# Editing a minibinder against a DUF559 domain-containing protein

Target, a DUF559 domain-containing protein or one domain of it: MQNNPFAREMRSDPTPAEREFWTLLLPFRENGWHIRRQAPIGSFVVDFVCKRIGVIFEIDGETHYIDGAAEKDAARTAYLASRGYRVVRFTNDEVLRESDGVYWELMDLFGDPAEGWAVPENWQK

Starting minibinder, 86 residues: MIKEKIKKAVKLIKKYGGKEAIKNEEFKELIKEIFEEASSSGSEEAFRYAGIILGAHLSRYDGLPKFSVAHAAEKFFKLAQLLIQQ

Predicted starting complex, target first:
């Protein structure tokens, strides 16, 4: 008897890599970037999203090694793109073992937190 | 205030490189002040915030060892402790 293929349990707790990525986001969050975890976008729940710049971050340990995974990833990416989001993916290893590189990519997206927060001129007055 | 001091410290790192910045007296004073503000706040996140930013810039500019999140706060703490002893 074949059970519903969507009955896999969703993890409610963050993985180690998701916890580390959230920590890497700390300087950007403190500079005013609003980033949500486990956010619903349509029928999907994404690992991290910053709506202001339209970016979703996905932290994966396994991509492209399971039958149909590449097609499902493409469909998910296409749907999220139709909603205005670019998907940026990091592997667990990149986050846990190469966090320098991940941090520099975040700086490319958000700017250098040490150069200051980009605040609209009228917003502070 | 801590963010402004971190910004000044990063400017010195970018100007001199990491190896020379940690010898600079203004940089040392900034690190002491950042440590004191983080300590008085009682916040572990303040140490992490400072450690991530400073560690990333020290490791990128001029050859200091690769930073990691797991070590960034520890490296900042050790650096600040050494400078406070002076």
């Amino acid at each position: 008897m074949q059970n519903n293929p969507f009955a896999r349990e969703m993890r409610s707790d963050p993985t180690p890599a998701e916890r580390e990525f959230w920590t890497l986001l700390l300087p950007f969050r403190e500079n005013g970037w609003h980033i949500r975890r486990q956010a619903p976008i349509g029928s999907f729940v994404v690992d991290f999203v910053c709506k202001r710049i339209g970016v979703i971050f996905e932290i994966d340990g396994e991509t492209h090694y399971i039958d149909g995974a590449a097609e499902k990833d493409a469909a998910r990416t296409a749907y999220l793109a139709s909603r205005g989001y670019r998907v940026v993916r990091f592997t667990n290893d990149e986050v846990l073992r190469e966090s320098d590189g991940v941090y520099w990519e975040l700086m490319d997206l958000f700017g250098d937190p040490a150069e200051g927060w980009a605040v609209p001129e009228n917003w502070q007055k | 205030m801590i963010k402004e001091k971190i910004k000044k410290a990063v400017k010195l790192i970018k100007k001199y490189g990491g190896k020379e910045a940690i010898k600079n007296e203004e940089f040392k004073e900034l690190i002491k002040e950042i440590f004191e503000e983080a300590s008085s706040s009682g916040s572990e996140e303040a140490f992490r915030y400072a450690g991530i930013i400073l560690g990333a810039h020290l490791s990128r500019y001029d050859g200091l060892p690769k930073f990691s999140v797991a070590h960034a706060a520890e490296k900042f703490f050790k650096l600040a402790q050494l400078l406070i002893q002076q």

The target site is mostly helical. It offers nonpolar surface at L24, L26, P27, Y103, W104 and A114, alongside acidic residues such as E20, E30, D100 and E115. The binder meets it with helix 1, helix 4 and the loop after helix 4. All structures and outcomes here, however plausible, are computed rather than measured.

Each trial edits the baseline, the best design so far, which changes only when a trial improves on it.

## Trial 1: I52G

Binder I52, in helix 4, rests against target T23, P27 and Y103. What happens when glycine replaces it?

Prediction: The modelled interaction gets weaker, and no reliable placement of the binder emerges. Glycine probably removes useful packing and may also loosen the helix.

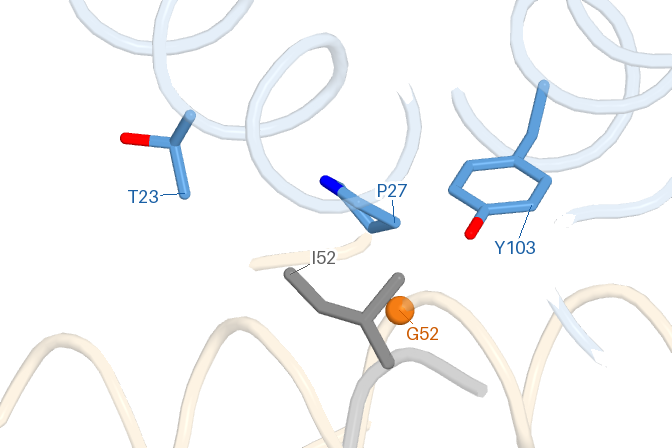
I52G near target T23, P27 and Y103, with the old side chain gray, the new residue orange and target residues blue. The close-ups each come from a single predicted structure, whose polar contacts are dashed; the text goes by what most predictions agree on, which may be fewer bonds.

## Trial 2: Y49W

Binder Y49, in helix 4, lies against target L26, P27 and E30 and hydrogen-bonds to N31. How does tryptophan fare?

Prediction: It weakens the modelled interaction, leaving the binder's position uncertain. The larger ring may not fit here.

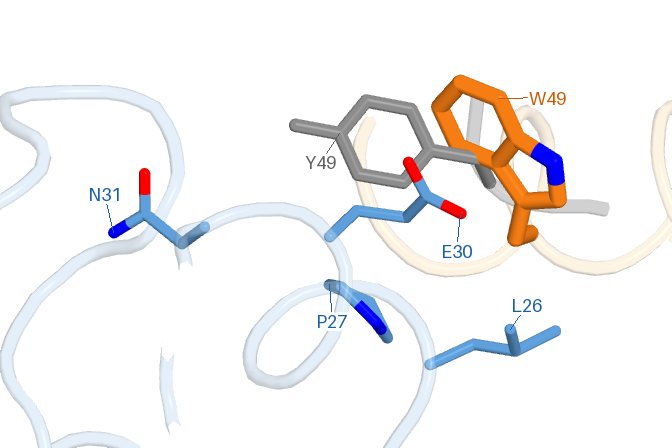
Y49W beside target L26, P27, E30 and N31.

## Trial 3: R48I

Binder R48, in helix 4, only grazes target T23 and L26. What does isoleucine do?

Prediction: The modelled interaction gets much stronger, and R48I joins the baseline. I48 settles against target L26, whose nonpolar side chain likely suits a compact hydrocarbon better than a long, charged neighbour.

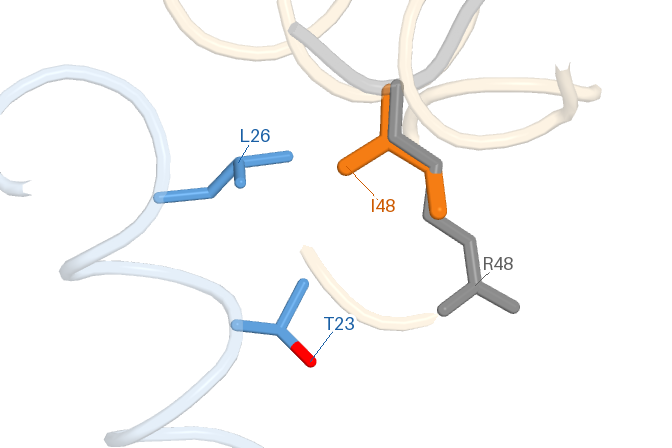
R48I beside target T23 and L26.

## Trial 4: A56P and K75F

Binder A56, in helix 4, touches target Y103, while K75, in helix 5, has no lasting target contact. What follows from proline and phenylalanine, respectively?

Prediction: Together they strengthen the modelled interaction, and both are kept. P56 meets target D100 and Y103, and its backbone hydrogen-bonds to W104. Binder F75 stays off the interface. Among other shifts, binder S59 reaches target D100, and Y49 takes over from I48 against target L26. Proline's rigid ring may set a useful backbone shape, though this trial cannot separate the edits.

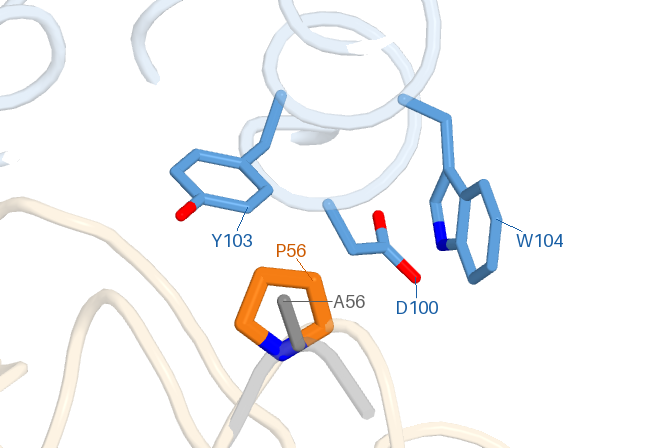
A56P beside target D100, Y103 and W104.

## Trial 5: P56A and V69A

Binder P56 engages target D100, Y103 and W104. In the binder's loop, V69 nestles among target E20, T23, L24 and S99, with a backbone hydrogen bond to S99. What if both become alanine?

Prediction: The modelled interaction gets much weaker. A56 retains only target Y103. A69 still touches target E20 and L24, but loses T23 and S99, and its backbone bond moves to E20. Reduced packing at either position could be responsible.

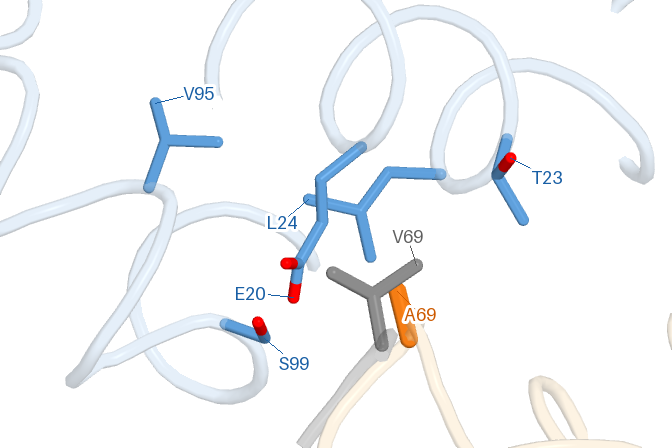
V69A among target E20, T23, L24, V95 and S99.

## Trial 6: P56G

Binder P56 sits against target D100 and Y103 and bonds through its backbone to W104. How does glycine compare?

Prediction: The result is a weaker modelled interaction. G56 keeps the bond to target W104 but loses the packing. That bond alone therefore seems insufficient, and proline's ring probably contributes surface, rigidity or both.

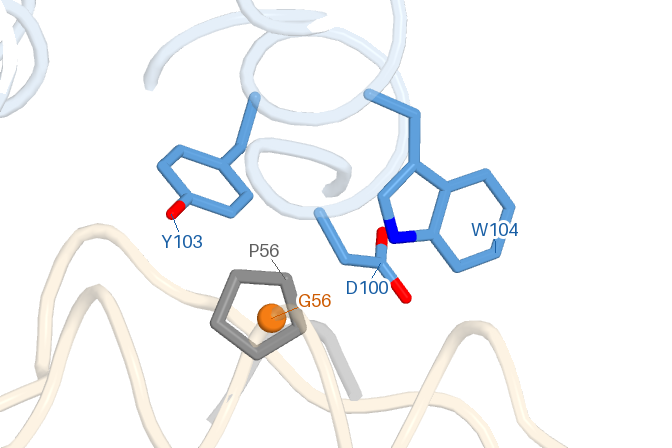
P56G beside target D100, Y103 and W104.

## Trial 7: I53M

Binder I53, in helix 4, touches target P27. What does methionine change?

Prediction: The modelled interaction gets stronger, so I53M is carried forward. M53 keeps target P27 and extends to P113 and A114, while binder A70 gains contact with target E20. The longer, flexible side chain appears to bridge nonpolar patches that isoleucine cannot span.

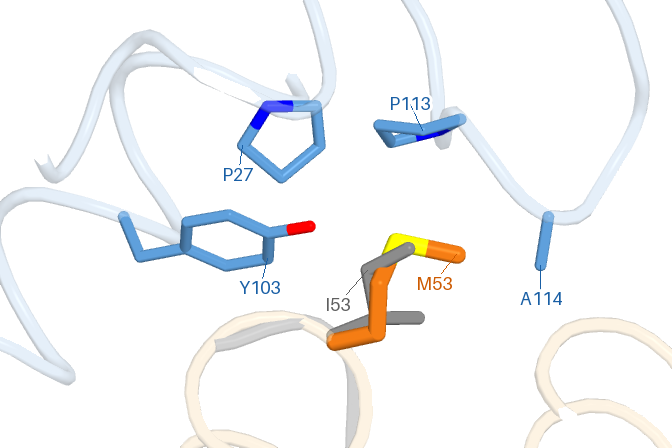
I53M among target P27, Y103, P113 and A114.

## Trial 8: I48N

In the current baseline, binder I48 only brushes target T23 and L26. What is the effect of asparagine?

Prediction: Asparagine weakens the modelled interaction. N48 has no persistent target contact, and binder A70 loses target E20. Since isoleucine outperforms both arginine and asparagine, nonpolar character probably matters here, although its marginal contacts explain little.

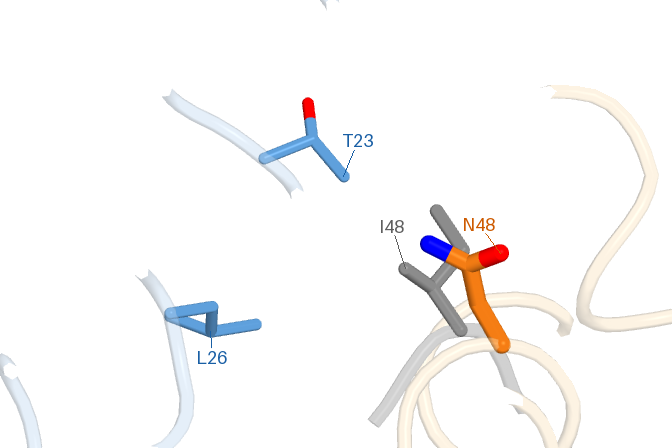
I48N beside target T23 and L26.

## Trial 9: P56E and A70M

Binder P56 contacts target D100, Y103 and W104, and loop residue A70 touches target E20. What happens with glutamate at 56 and methionine at 70?

Prediction: A much weaker modelled interaction results. E56 still lies against target D100 and Y103 but loses the bond to W104, while M70 keeps target E20. Binder F67 also loses target L24 and S99. Repulsion between E56 and the target's acidic D100 is plausible, but M70 may share the blame.

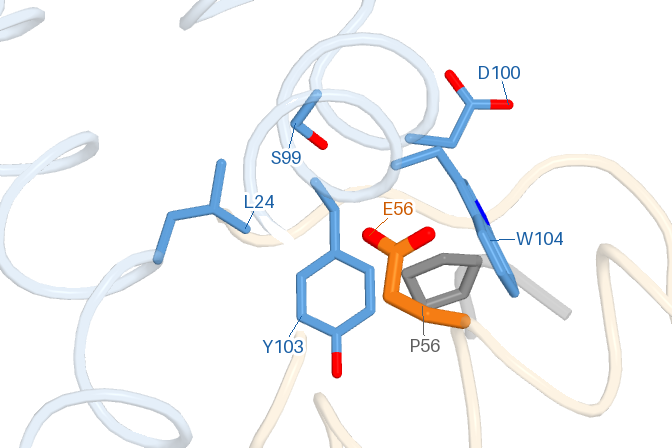
P56E near target L24, S99, D100, Y103 and W104.

## Trial 10: S68Y and V69P

In the binder's loop, S68 skims target L96 and S99, while V69 contacts target E20, T23, L24 and S99. How do tyrosine at 68 and proline at 69 fare?

Prediction: The modelled interaction gets weaker. Y68 remains peripheral. P69 preserves valine's packing partners but loses the backbone hydrogen bond to target S99. Proline has no backbone NH to donate, which may explain the result, though neither edit is tested alone.

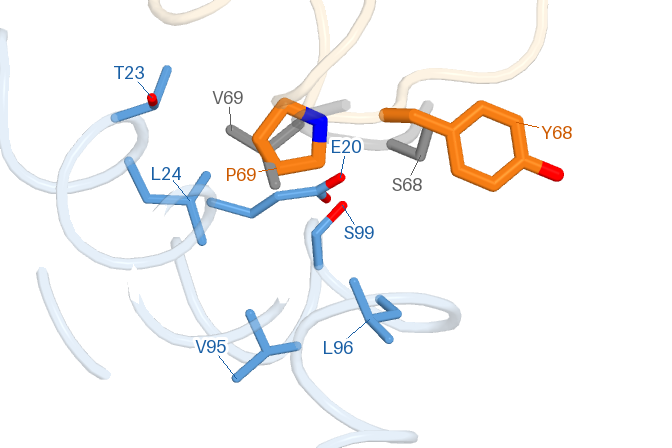
V69P and S68Y near target E20, T23, L24, V95, L96 and S99.

## Trial 11: M53Y and S68G

Binder M53 spans target P27, P113 and A114, and S68 lightly touches target L96 and S99. What do tyrosine at 53 and glycine at 68 do?

Prediction: They weaken the modelled interaction. Y53 keeps methionine's partners and adds a hydrogen bond to target N31, but binder Y49 loses target P27, and binder E45 loses target L26. The ring may displace its neighbours, or glycine may slacken the loop.

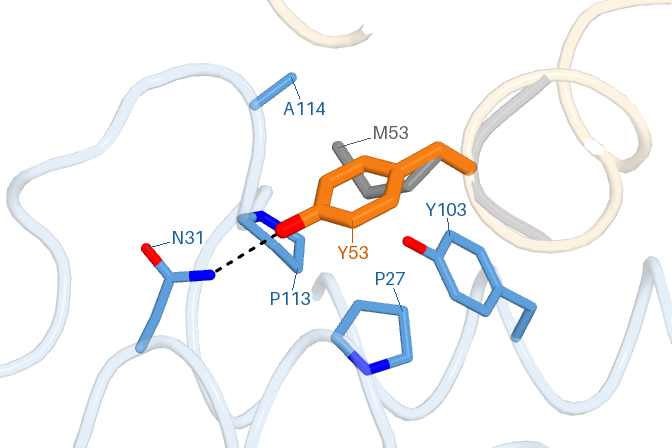
M53Y among target P27, N31, Y103, P113 and A114.

## Trial 12: K3V and S68D

Binder K3, in helix 1, forms a salt bridge with target E30, and S68 grazes target L96 and S99. What if they become valine and aspartate, respectively?

Prediction: The modelled interaction stays about the same, and neither edit is kept. V3 loses the salt bridge, and D68 remains at the margin. The bridge may be worth little, as is common where water competes for charges.

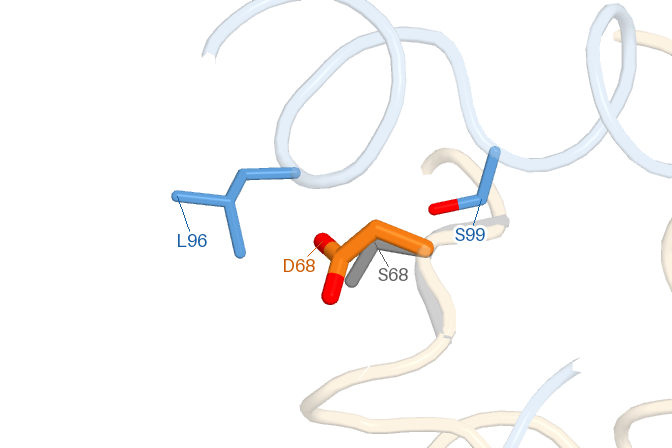
S68D beside target L96 and S99.

## Trial 13: S59M and A70L

In the binder's loop, S59 touches and hydrogen-bonds to target D100, and A70 meets target E20. What comes of methionine at 59 and leucine at 70?

Prediction: Little changes in the modelled interaction, so the baseline stands. M59 loses target D100, L70 adds target L96, and binder S68 bonds to the L96 backbone. The gains and losses may cancel, or each may be minor.

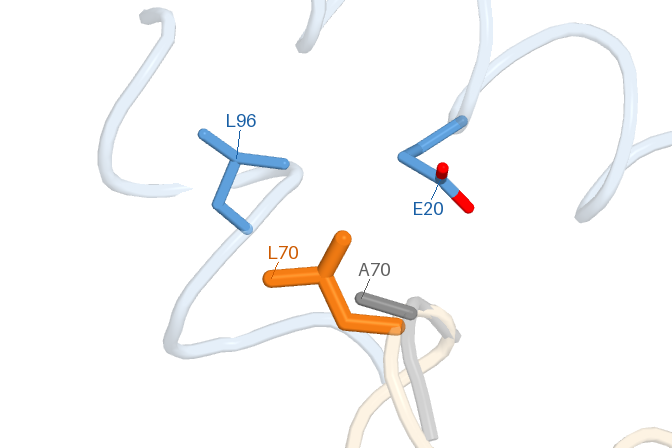
A70L beside target E20 and L96.

## Trial 14: E45M

Binder E45, in helix 4, rests on target L26, close to the like charge of E30. How does uncharged methionine compare?

Prediction: The modelled interaction holds roughly level, and the edit is dropped. M45 keeps target L26 and removes the charge pairing, while binder A70 loses target E20. Any repulsion is perhaps mild to begin with.

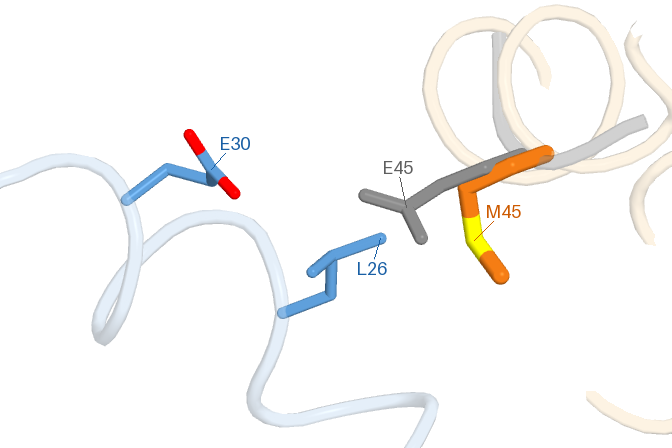
E45M beside target L26 and E30.

## Trial 15: K3N and Y49F

Binder K3 pairs with target E30, and Y49 lies against target L26, P27 and E30. What follows from asparagine at 3 and phenylalanine at 49?

Prediction: They leave the modelled interaction essentially unchanged and are not kept. N3 gives up the salt bridge, while F49 preserves the ring's contacts. Tyrosine's hydroxyl seems dispensable, consistent with its lack of a bond to target N31 in this baseline.

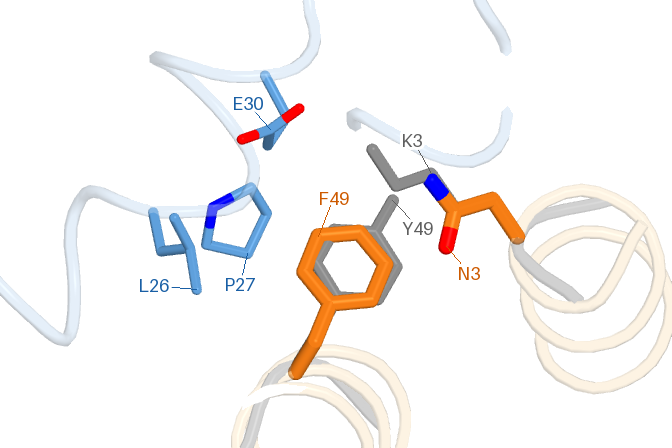
Y49F and K3N near target L26, P27 and E30.

## Trial 16: K7H

Binder K7, in helix 1, leans on target A114. What does histidine do?

Prediction: The modelled interaction is about as strong as before, and K7 stays. H7 also touches target A114, while binder A70 loses target E20. Either side chain apparently supplies enough surface here.

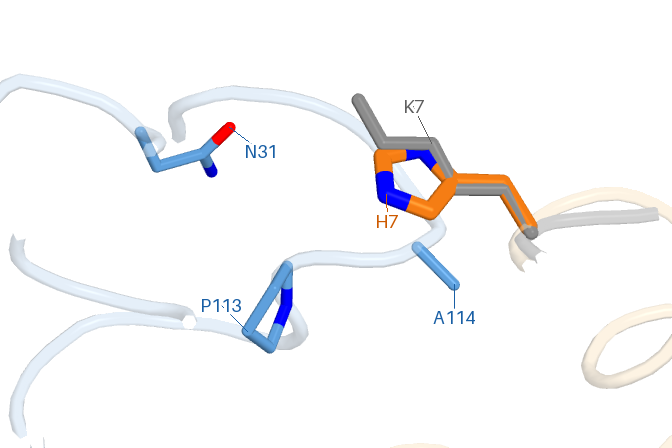
K7H near target N31, P113 and A114.

## The final design: R48I, I53M, A56P and K75F

The best design is the baseline reached in trial 7: MIKEKIKKAVKLIKKYGGKEAIKNEEFKELIKEIFEEASSSGSEEAFIYAGIMLGPHLSRYDGLPKFSVAHAAEFFFKLAQLLIQQ

Its modelled interaction is much stronger than that of the starting design, and its interface is predicted with confidence.

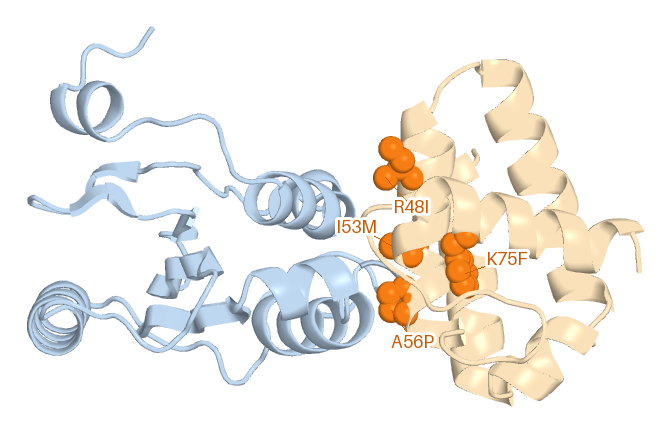
The final complex, with the target pale blue, the binder pale orange and side chains that differ from the start as orange spheres.

## What this target wants from a binder

The predictions favor a largely nonpolar face on binder helix 4, covering the target surface around L26, P27 and Y103. That means isoleucine at binder positions 48 and 52, a tyrosine or phenylalanine ring at 49, and a flexible methionine at 53 to reach target P113 and A114. At binder 56 they favor proline, which combines packing with a backbone bond to target W104. Valine at binder 69 similarly combines packing with a bond to target S99, though its evidence comes only from paired edits.

Binder positions 3, 7 and 45 appear tolerant of the replacements tried, as do 59, 68 and 70 in some pairings. The separate contribution of F75 is unknown.

The predictions disfavor glycine at binder 52 or 56, tryptophan at 49, and arginine or asparagine at 48. With less certainty, because the edits come in pairs, they also argue against an acidic residue at 56 beside target D100, tyrosine at 53, and alanine or proline at 69.